Q: The target is a bacterial B12-binding domain-containing protein, with this sequence: MAHSSRAVLQGRVLIGTVRGDIHDIGKTLVSILLSANGFQVDDLGVDVSVERFVEEAAAVDADLVCASALLSTTMGDQRKLVAEVRNAGLKAKVLVGGTPVSLAWAREIGADGFAENAVAAVAAAQSALRC

The starting design is an 86-residue minibinder: SQIERFFAEGLEQIEEKLEEIQRMLARGEPGVEEEAEELLVEVRITMAGVRYEIRKGGDLRFYRWAWRRFESYEESVEEVLEEVRQ

Predicted starting complex, target first:
Amino acid sequence: MAHSSRAVLQGRVLIGTVRGDIHDIGKTLVSILLSANGFQVDDLGVDVSVERFVEEAAAVDADLVCASALLSTTMGDQRKLVAEVRNAGLKAKVLVGGTPVSLAWAREIGADGFAENAVAAVAAAQSALRC
Amino acid sequence: SQIERFFAEGLEQIEEKLEEIQRMLARGEPGVEEEAEELLVEVRITMAGVRYEIRKGGDLRFYRWAWRRFESYEESVEEVLEEVRQ
């Protein structure tokens, strides 16, 4: 039988594609599925600087920052993002994804989670925020 | 559309995973419960997406069809879990 829909927000997610990367089709799917599963999603769009990710995450008191990179040449900003979220003392956990992004890369940069596709991104977000 | 294609491909992938889990169950292989639990999460996340698209005015012919397919898969995965947990 169908599950009851949850009316309570599961968390506030800030999502975007890193600087130098204008691809956003996977981000759109992740945003749709996160919203459908009870998250409040703020979409920063594409070509987002690390500074803007951090500023917006602080401004909205984000629970999660989801940063995608769709080219190997743009993945470096994910490393900077993890470091800068930590340096800013934000509560937000950082999830990373995108075609060139691997579990090994996520571990190397100290990200709080990794997802290889949109469904996995929602599962990772749910896991990251459950007590 | 690309969003509709995502859901159609999701149905195909879920069907393949369910068939493999059912073979594992029939053969008595380990890991059936864990695999079925993971698939159930995947199915439910995706079903919520279908409901969301219906609410936003998506193509009702496609999304109602997709909903019924996902619902059938959810039931099948729940049956696997019920059997393996006996």
């Amino acid at each position: 039988m169908a599950h009851s829909s949850r009316a309570v927000l599961q968390g506030r997610v800030l999502i975007g594609t890193v600087r130098g990367d204008i691809h956003d089709i996977g981000k759109t799917l992740v945003s749709i599925l996160l919203s459908a599963n009870g998250f409040q999603v703020d979409d920063l769009g594409v070509d987002v600087s690390v500074e803007r990710f951090v500023e917006e995450a602080a401004a909205v008191d984000a629970d999660l920052v989801c940063a995608s990179a769709l080219l190997s040449t743009t993945m470096g900003d994910q490393r900077k993002l993890v470091a800068e979220v930590r340096n800013a003392g934000l509560k937000a956990k950082v999830l990373v994804g995108g075609t060139p992004v691997s579990l090994a890369w996520a571990r190397e940069i100290g990200a709080d989670g990794f997802a290889e596709n949109a469904v996995a991104a929602v599962a990772a977000a749910q896991s990251a925020l459950r007590c | 559309s690309q969003i509709e294609r995502f859901f159609a491909e999701g149905l195909e992938q879920i069907e393949e995973k369910l068939e493999e889990i059912q073979r594992m169950l029939a053969r008595g292989e380990p890991g059936v419960e864990e695999e079925a639990e993971e698939l159930l999460v995947e199915v439910r996340i995706t079903m919520a997406g279908v409901r969301y698209e219906i609410r936003k005015g998506g193509d009702l012919r496609f999304y109602r069809w997709a909903w019924r397919r996902f619902e059938s898969y959810e039931e099948s995965v729940e049956e696997v879990l019920e059997e393996v947990r006996q």

Where do they meet?

A: On a helical, largely hydrophobic surface of the target. The binder's first helix lies against target Ile25, Leu29, Ile32, Leu33 and Ala118. Its second reaches Ile32, Ser35, Ala36, Asn37, Val119, Val122 and Ala123. All structures and binding effects here are predictions, with no binder made or tested.

Q: Taking that design as the baseline, are binder mutations Phe6Leu, Thr46Tyr and Arg51Asn together expected to increase affinity?

A: No; little change is expected, so the baseline stays. In helix 1, the smaller Leu6 keeps target Leu29 but loses Leu33 and Ala118. In helix 2, Tyr46 packs against Leu33 and Val119, where threonine only grazed Val119, and binder Ile45 also gains Leu33. Position 51 makes no lasting contact either way. Gains and losses may cancel.

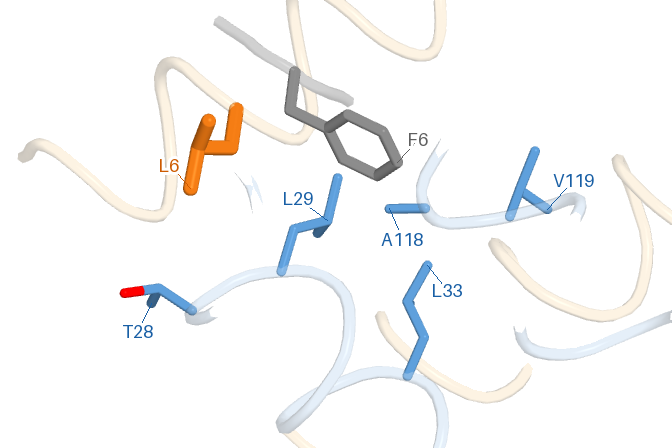
Phe6Leu near target Leu29, Leu33 and Ala118, with the old side chain gray, the new one orange and target residues blue. In every panel, a dashed line is a polar contact in that particular model; the text counts only contacts that most of the models share.

Q: Is Glu53Met, in helix 2, an upgrade or a downgrade?

A: A predicted upgrade, and it becomes the baseline. Glutamate only brushes target Ile32, whereas methionine rests against it. A flexible, nonpolar chain probably suits that hydrophobic neighbor better than a charged one.

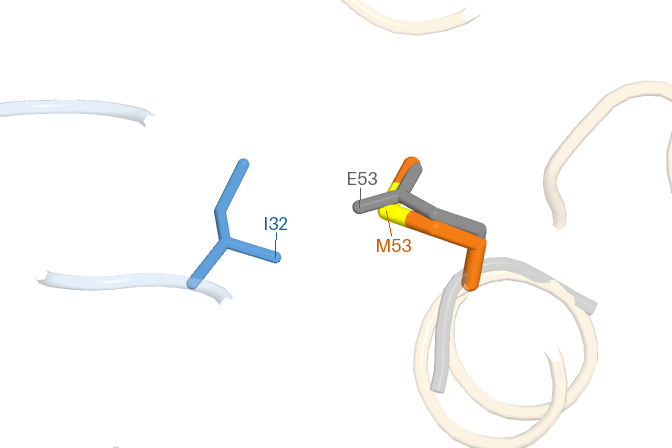
Glu53Met beside target Ile32.

Q: Do Glu38Tyr, Glu42Ala and Thr46Leu, all in helix 2, bring a gain of affinity?

A: No, predicted affinity falls sharply, and they are dropped. In the baseline, Glu42 lies against target Val119, Thr46 grazes it and Glu38 has no stable contact. The mutant has no reliable bound position, so its contacts cannot explain the loss.

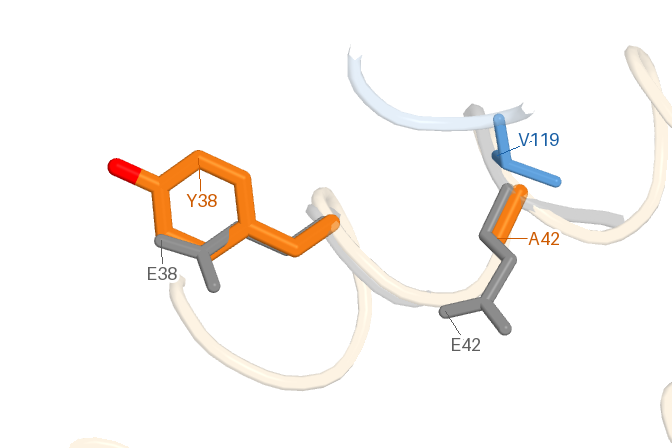
Glu38Tyr and Glu42Ala with target Val119, overlaid on the baseline's pose.

Q: Would Ala48Ile, Tyr52Trp and Met53Tyr strengthen the grip?

A: No, the modelled grip is far weaker, and the baseline stands. The original helix 2 side chains cover target Ile32, Ser35 and Ala36. Enlarging all three may crowd that patch, but the mutant's placement is too uncertain to tell.

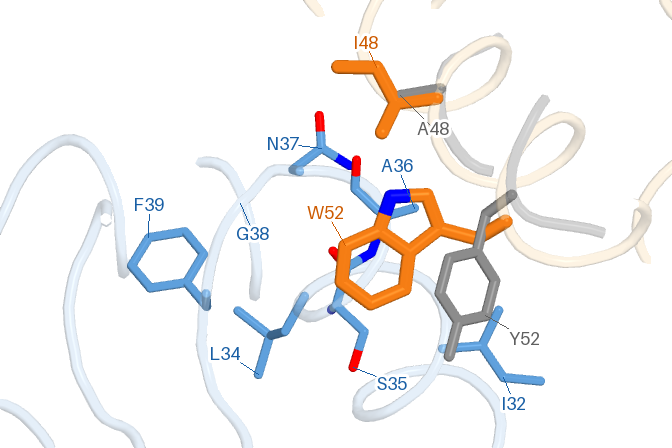
Tyr52Trp and Ala48Ile near target Ile32, Ser35 and Ala36, overlaid on the baseline's pose.

Q: Is Phe6Gln expected to increase affinity?

A: No; a decrease is expected, and Phe6 stays. The ring touches target Leu29 and Leu33, while glutamine holds only Leu29. Binder Ile3, Phe7 and Ile45 pick up Thr28, Leu29 and Leu33 respectively, without making up the loss. A polar amide likely fits poorly among leucines.

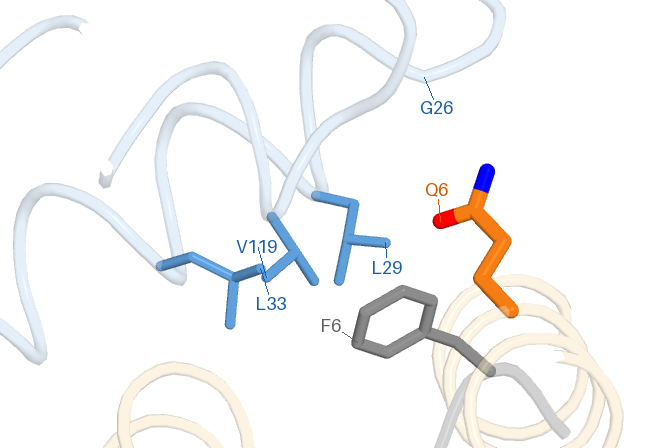
Phe6Gln near target Leu29 and Leu33.

Q: Is the mutant with Ile3Leu, Phe6Trp and Ile45Leu an upgrade or a downgrade?

A: A large predicted downgrade, so it is set aside. In the baseline, Ile3 meets target Ile32, Phe6 meets the leucines, and Ile45 sits among Asn37, Val119, Val122 and Ala123. The replacements are all hydrophobic, yet no dependable complex emerges. Shape may matter, though no single mutation can be blamed.

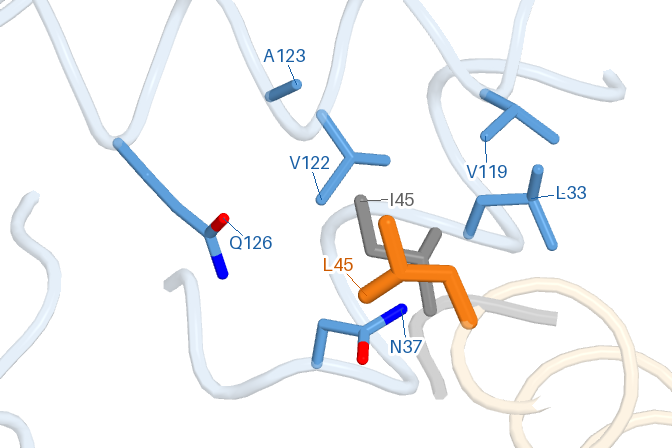
Ile45Leu among target Asn37, Val119, Val122 and Ala123.

Q: Do Gln2Ile, Gly10Glu and Thr46Leu bring a gain of affinity?

A: Yes, predicted affinity improves, making this the new baseline. In helix 1, Ile2 settles against target Ile25, which Gln2 does not hold steadily in the previous baseline. Glu10 just reaches Val119, where glycine made no contact, and Leu46 packs against Val119, which threonine only skimmed. Added hydrophobic contact plausibly helps, but the three share the credit. Thr46Leu also appears in the earlier mutant with Glu38Tyr and Glu42Ala, so its company evidently matters.

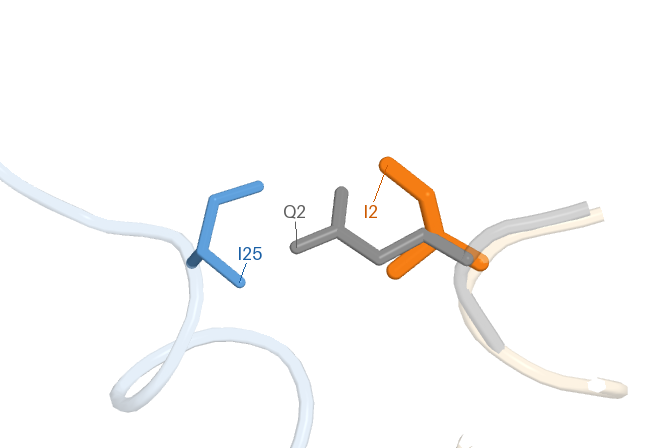
Gln2Ile beside target Ile25.

Q: Would Glu38Tyr alone strengthen the grip?

A: No, predicted binding stays roughly where it was, and Glu38 remains. Tyrosine reaches target Ala123, a contact glutamate lacks, but an extra contact need not mean extra affinity.

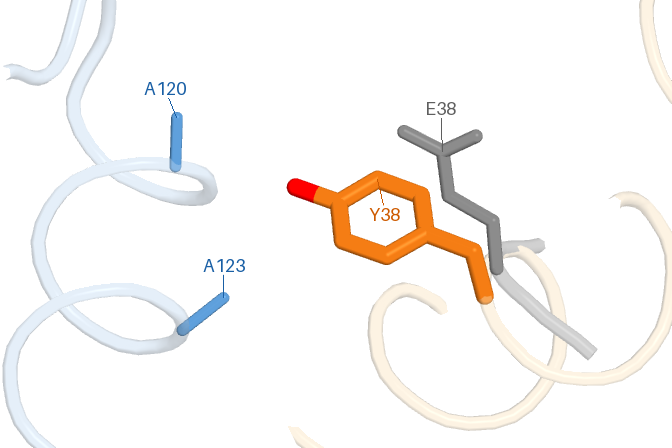
Glu38Tyr near target Ala120 and Ala123.

Q: Is Tyr52Ile expected to increase affinity?

A: No; a large decrease is expected, so tyrosine stays. Its ring spans target Ile32, Ser35 and Ala36, whereas isoleucine reaches only Ala36. Binder Ile3 loses Ile32 as well. The shorter, branched chain seems unable to cover this stretch of helix.

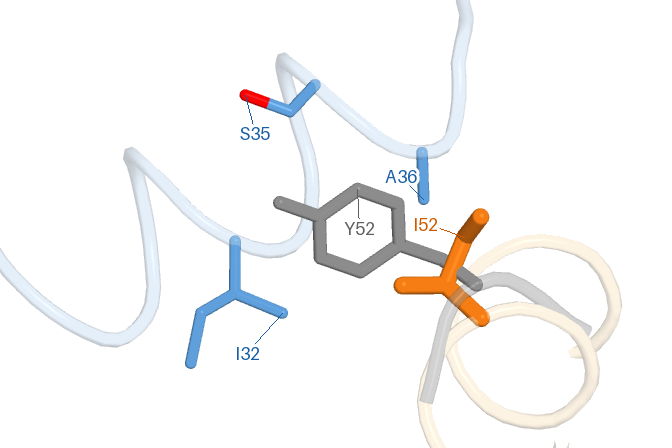
Tyr52Ile against target Ile32, Ser35 and Ala36.

Q: Is Val80Ile, in helix 3, an upgrade or a downgrade?

A: Neither; it is a predicted sideways move and is not kept. Neither side chain has a steady contact with the target, so the added carbon presumably has nothing there to act on.

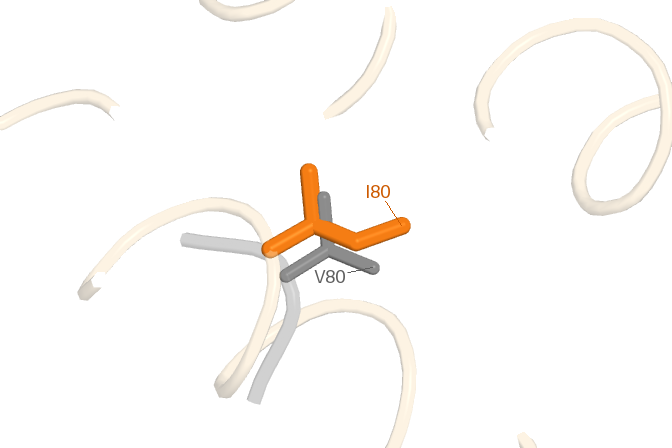
Val80Ile, with no target residue close enough to draw.

Q: Do Phe6Thr, Ile45Ser and Met53Ser bring a gain of affinity?

A: No, they greatly reduce predicted affinity and are discarded. Small polar groups replace the side chains that meet target Leu29, Leu33 and Ala118, the cluster around Val122, and Ile32. The mutant cannot be placed with confidence, perhaps because so much hydrophobic surface goes at once.

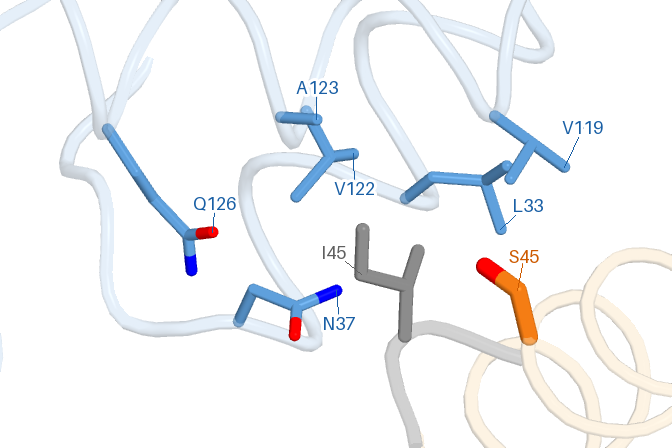
Ile45Ser near target Asn37, Val119, Val122 and Ala123.

Q: Would Ile45Leu alone strengthen the grip?

A: No, it greatly weakens the modelled grip, and Ile45 stays. Leucine keeps target Asn37 and Val122 but loses Val119, Ala123 and the backbone hydrogen bond to Asn37. Binder Phe7 also comes off Leu33. The two side chains are isomers, so the site probably depends on where the chain branches.

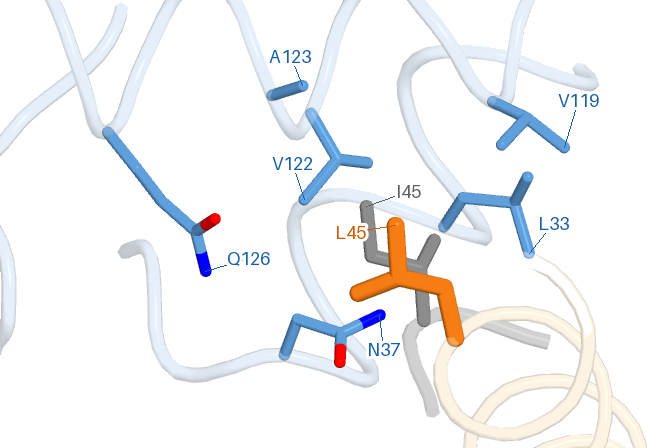
Ile45Leu among target Asn37, Val119, Val122 and Ala123.

Q: Is Glu42His expected to increase affinity?

A: No; about the same affinity is expected, and the baseline holds. Histidine lies against target Val119 as glutamate does. Binder Phe6 loses Ala118 and Phe7 loses Leu33, at no evident cost.

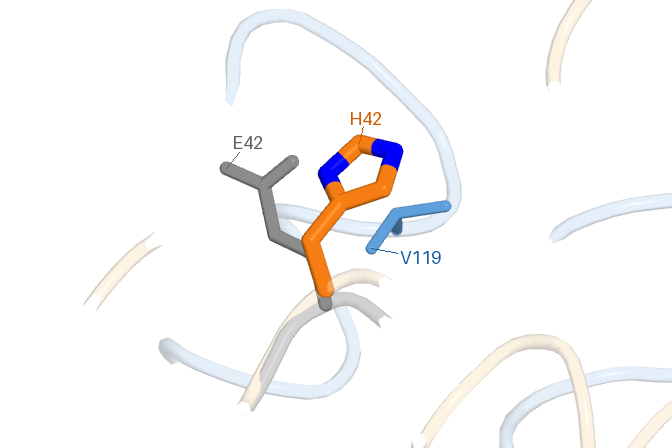
Glu42His beside target Val119.

Q: Is Glu42Ser an upgrade or a downgrade?

A: Neither, by prediction, so Glu42 remains. The short serine only grazes target Val119, suggesting that neither glutamate's charge nor its reach contributes much.

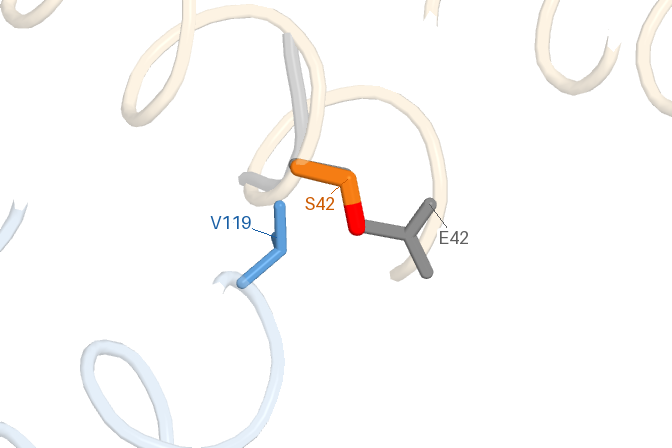
Glu42Ser beside target Val119.

Q: Do Glu10Leu, Glu42Val and Ile45Val bring a gain of affinity?

A: No, predicted affinity drops steeply, and none is kept. All three original residues lie at target Val119, Glu10 only lightly. Shortening Ile45 is a plausible cause, given its sensitivity to leucine, but it is not isolated here and the mutant's binding position is unresolved.

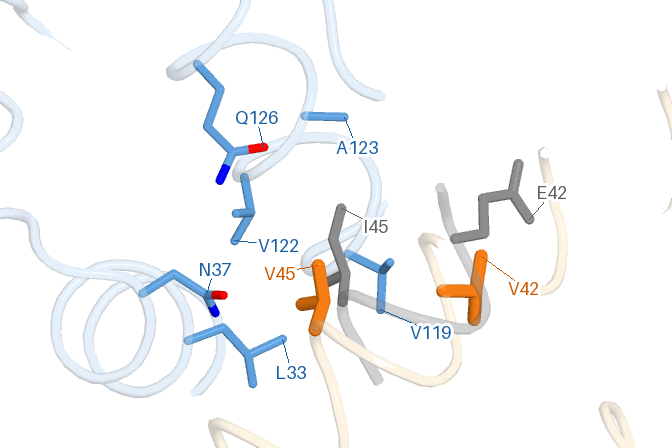
Ile45Val and Glu42Val near target Val119, Val122 and Ala123.

Q: Would Leu46Ala, Ser72Glu and Tyr73Leu strengthen the grip?

A: No, the predicted grip is much weaker, and the baseline stays. Alanine loses leucine's contact with target Val119, and binder Ala48 leaves Ala36, although Glu10 now packs against Val119. Positions 72 and 73, in helix 3, make no steady target contact before or after. Lost packing at 46 may be responsible, but an effect on the binder's own fold is also possible.

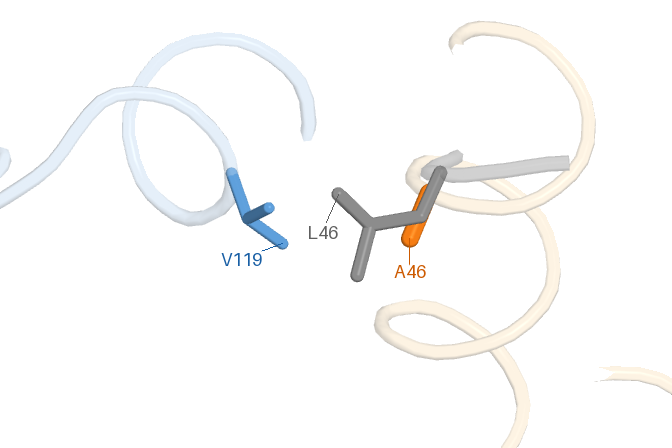
Leu46Ala beside target Val119.

Q: Which design comes out best overall?

A: The one carrying Gln2Ile, Gly10Glu, Thr46Leu and Glu53Met, which is predicted to bind better than the start, with a confidently modelled interface: SIIERFFAEELEQIEEKLEEIQRMLARGEPGVEEEAEELLVEVRILMAGVRYMIRKGGDLRFYRWAWRRFESYEESVEEVLEEVRQ

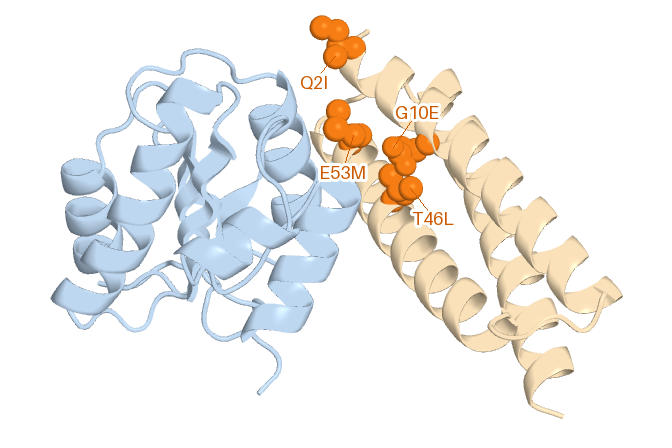
The final complex, with the target pale blue, the binder pale orange and side chains that differ from the start as orange spheres.

Q: What does this target want from a binder?

A: The predictions favor closely fitted hydrophobic side chains on two helices. The clearest preferences are isoleucine at binder position 45, among target Asn37, Val119, Val122 and Ala123, and tyrosine at 52, across Ile32, Ser35 and Ala36. They also favor methionine at 53 against Ile32 and a nonpolar residue such as phenylalanine at 6, against Leu29 and Leu33. Ile2 on target Ile25 and Leu46 on Val119 are favored as a group with Glu10. Binder Ile3, Phe7 and Ala48 complete the surface, while positions 38, 42 and 80 tolerate the single changes tried.

They disfavor a polar residue at 6, enlarging 48, 52 and 53 together, and treating hydrophobic side chains as interchangeable: leucine at 45 and isoleucine at 52 each bring a large predicted loss.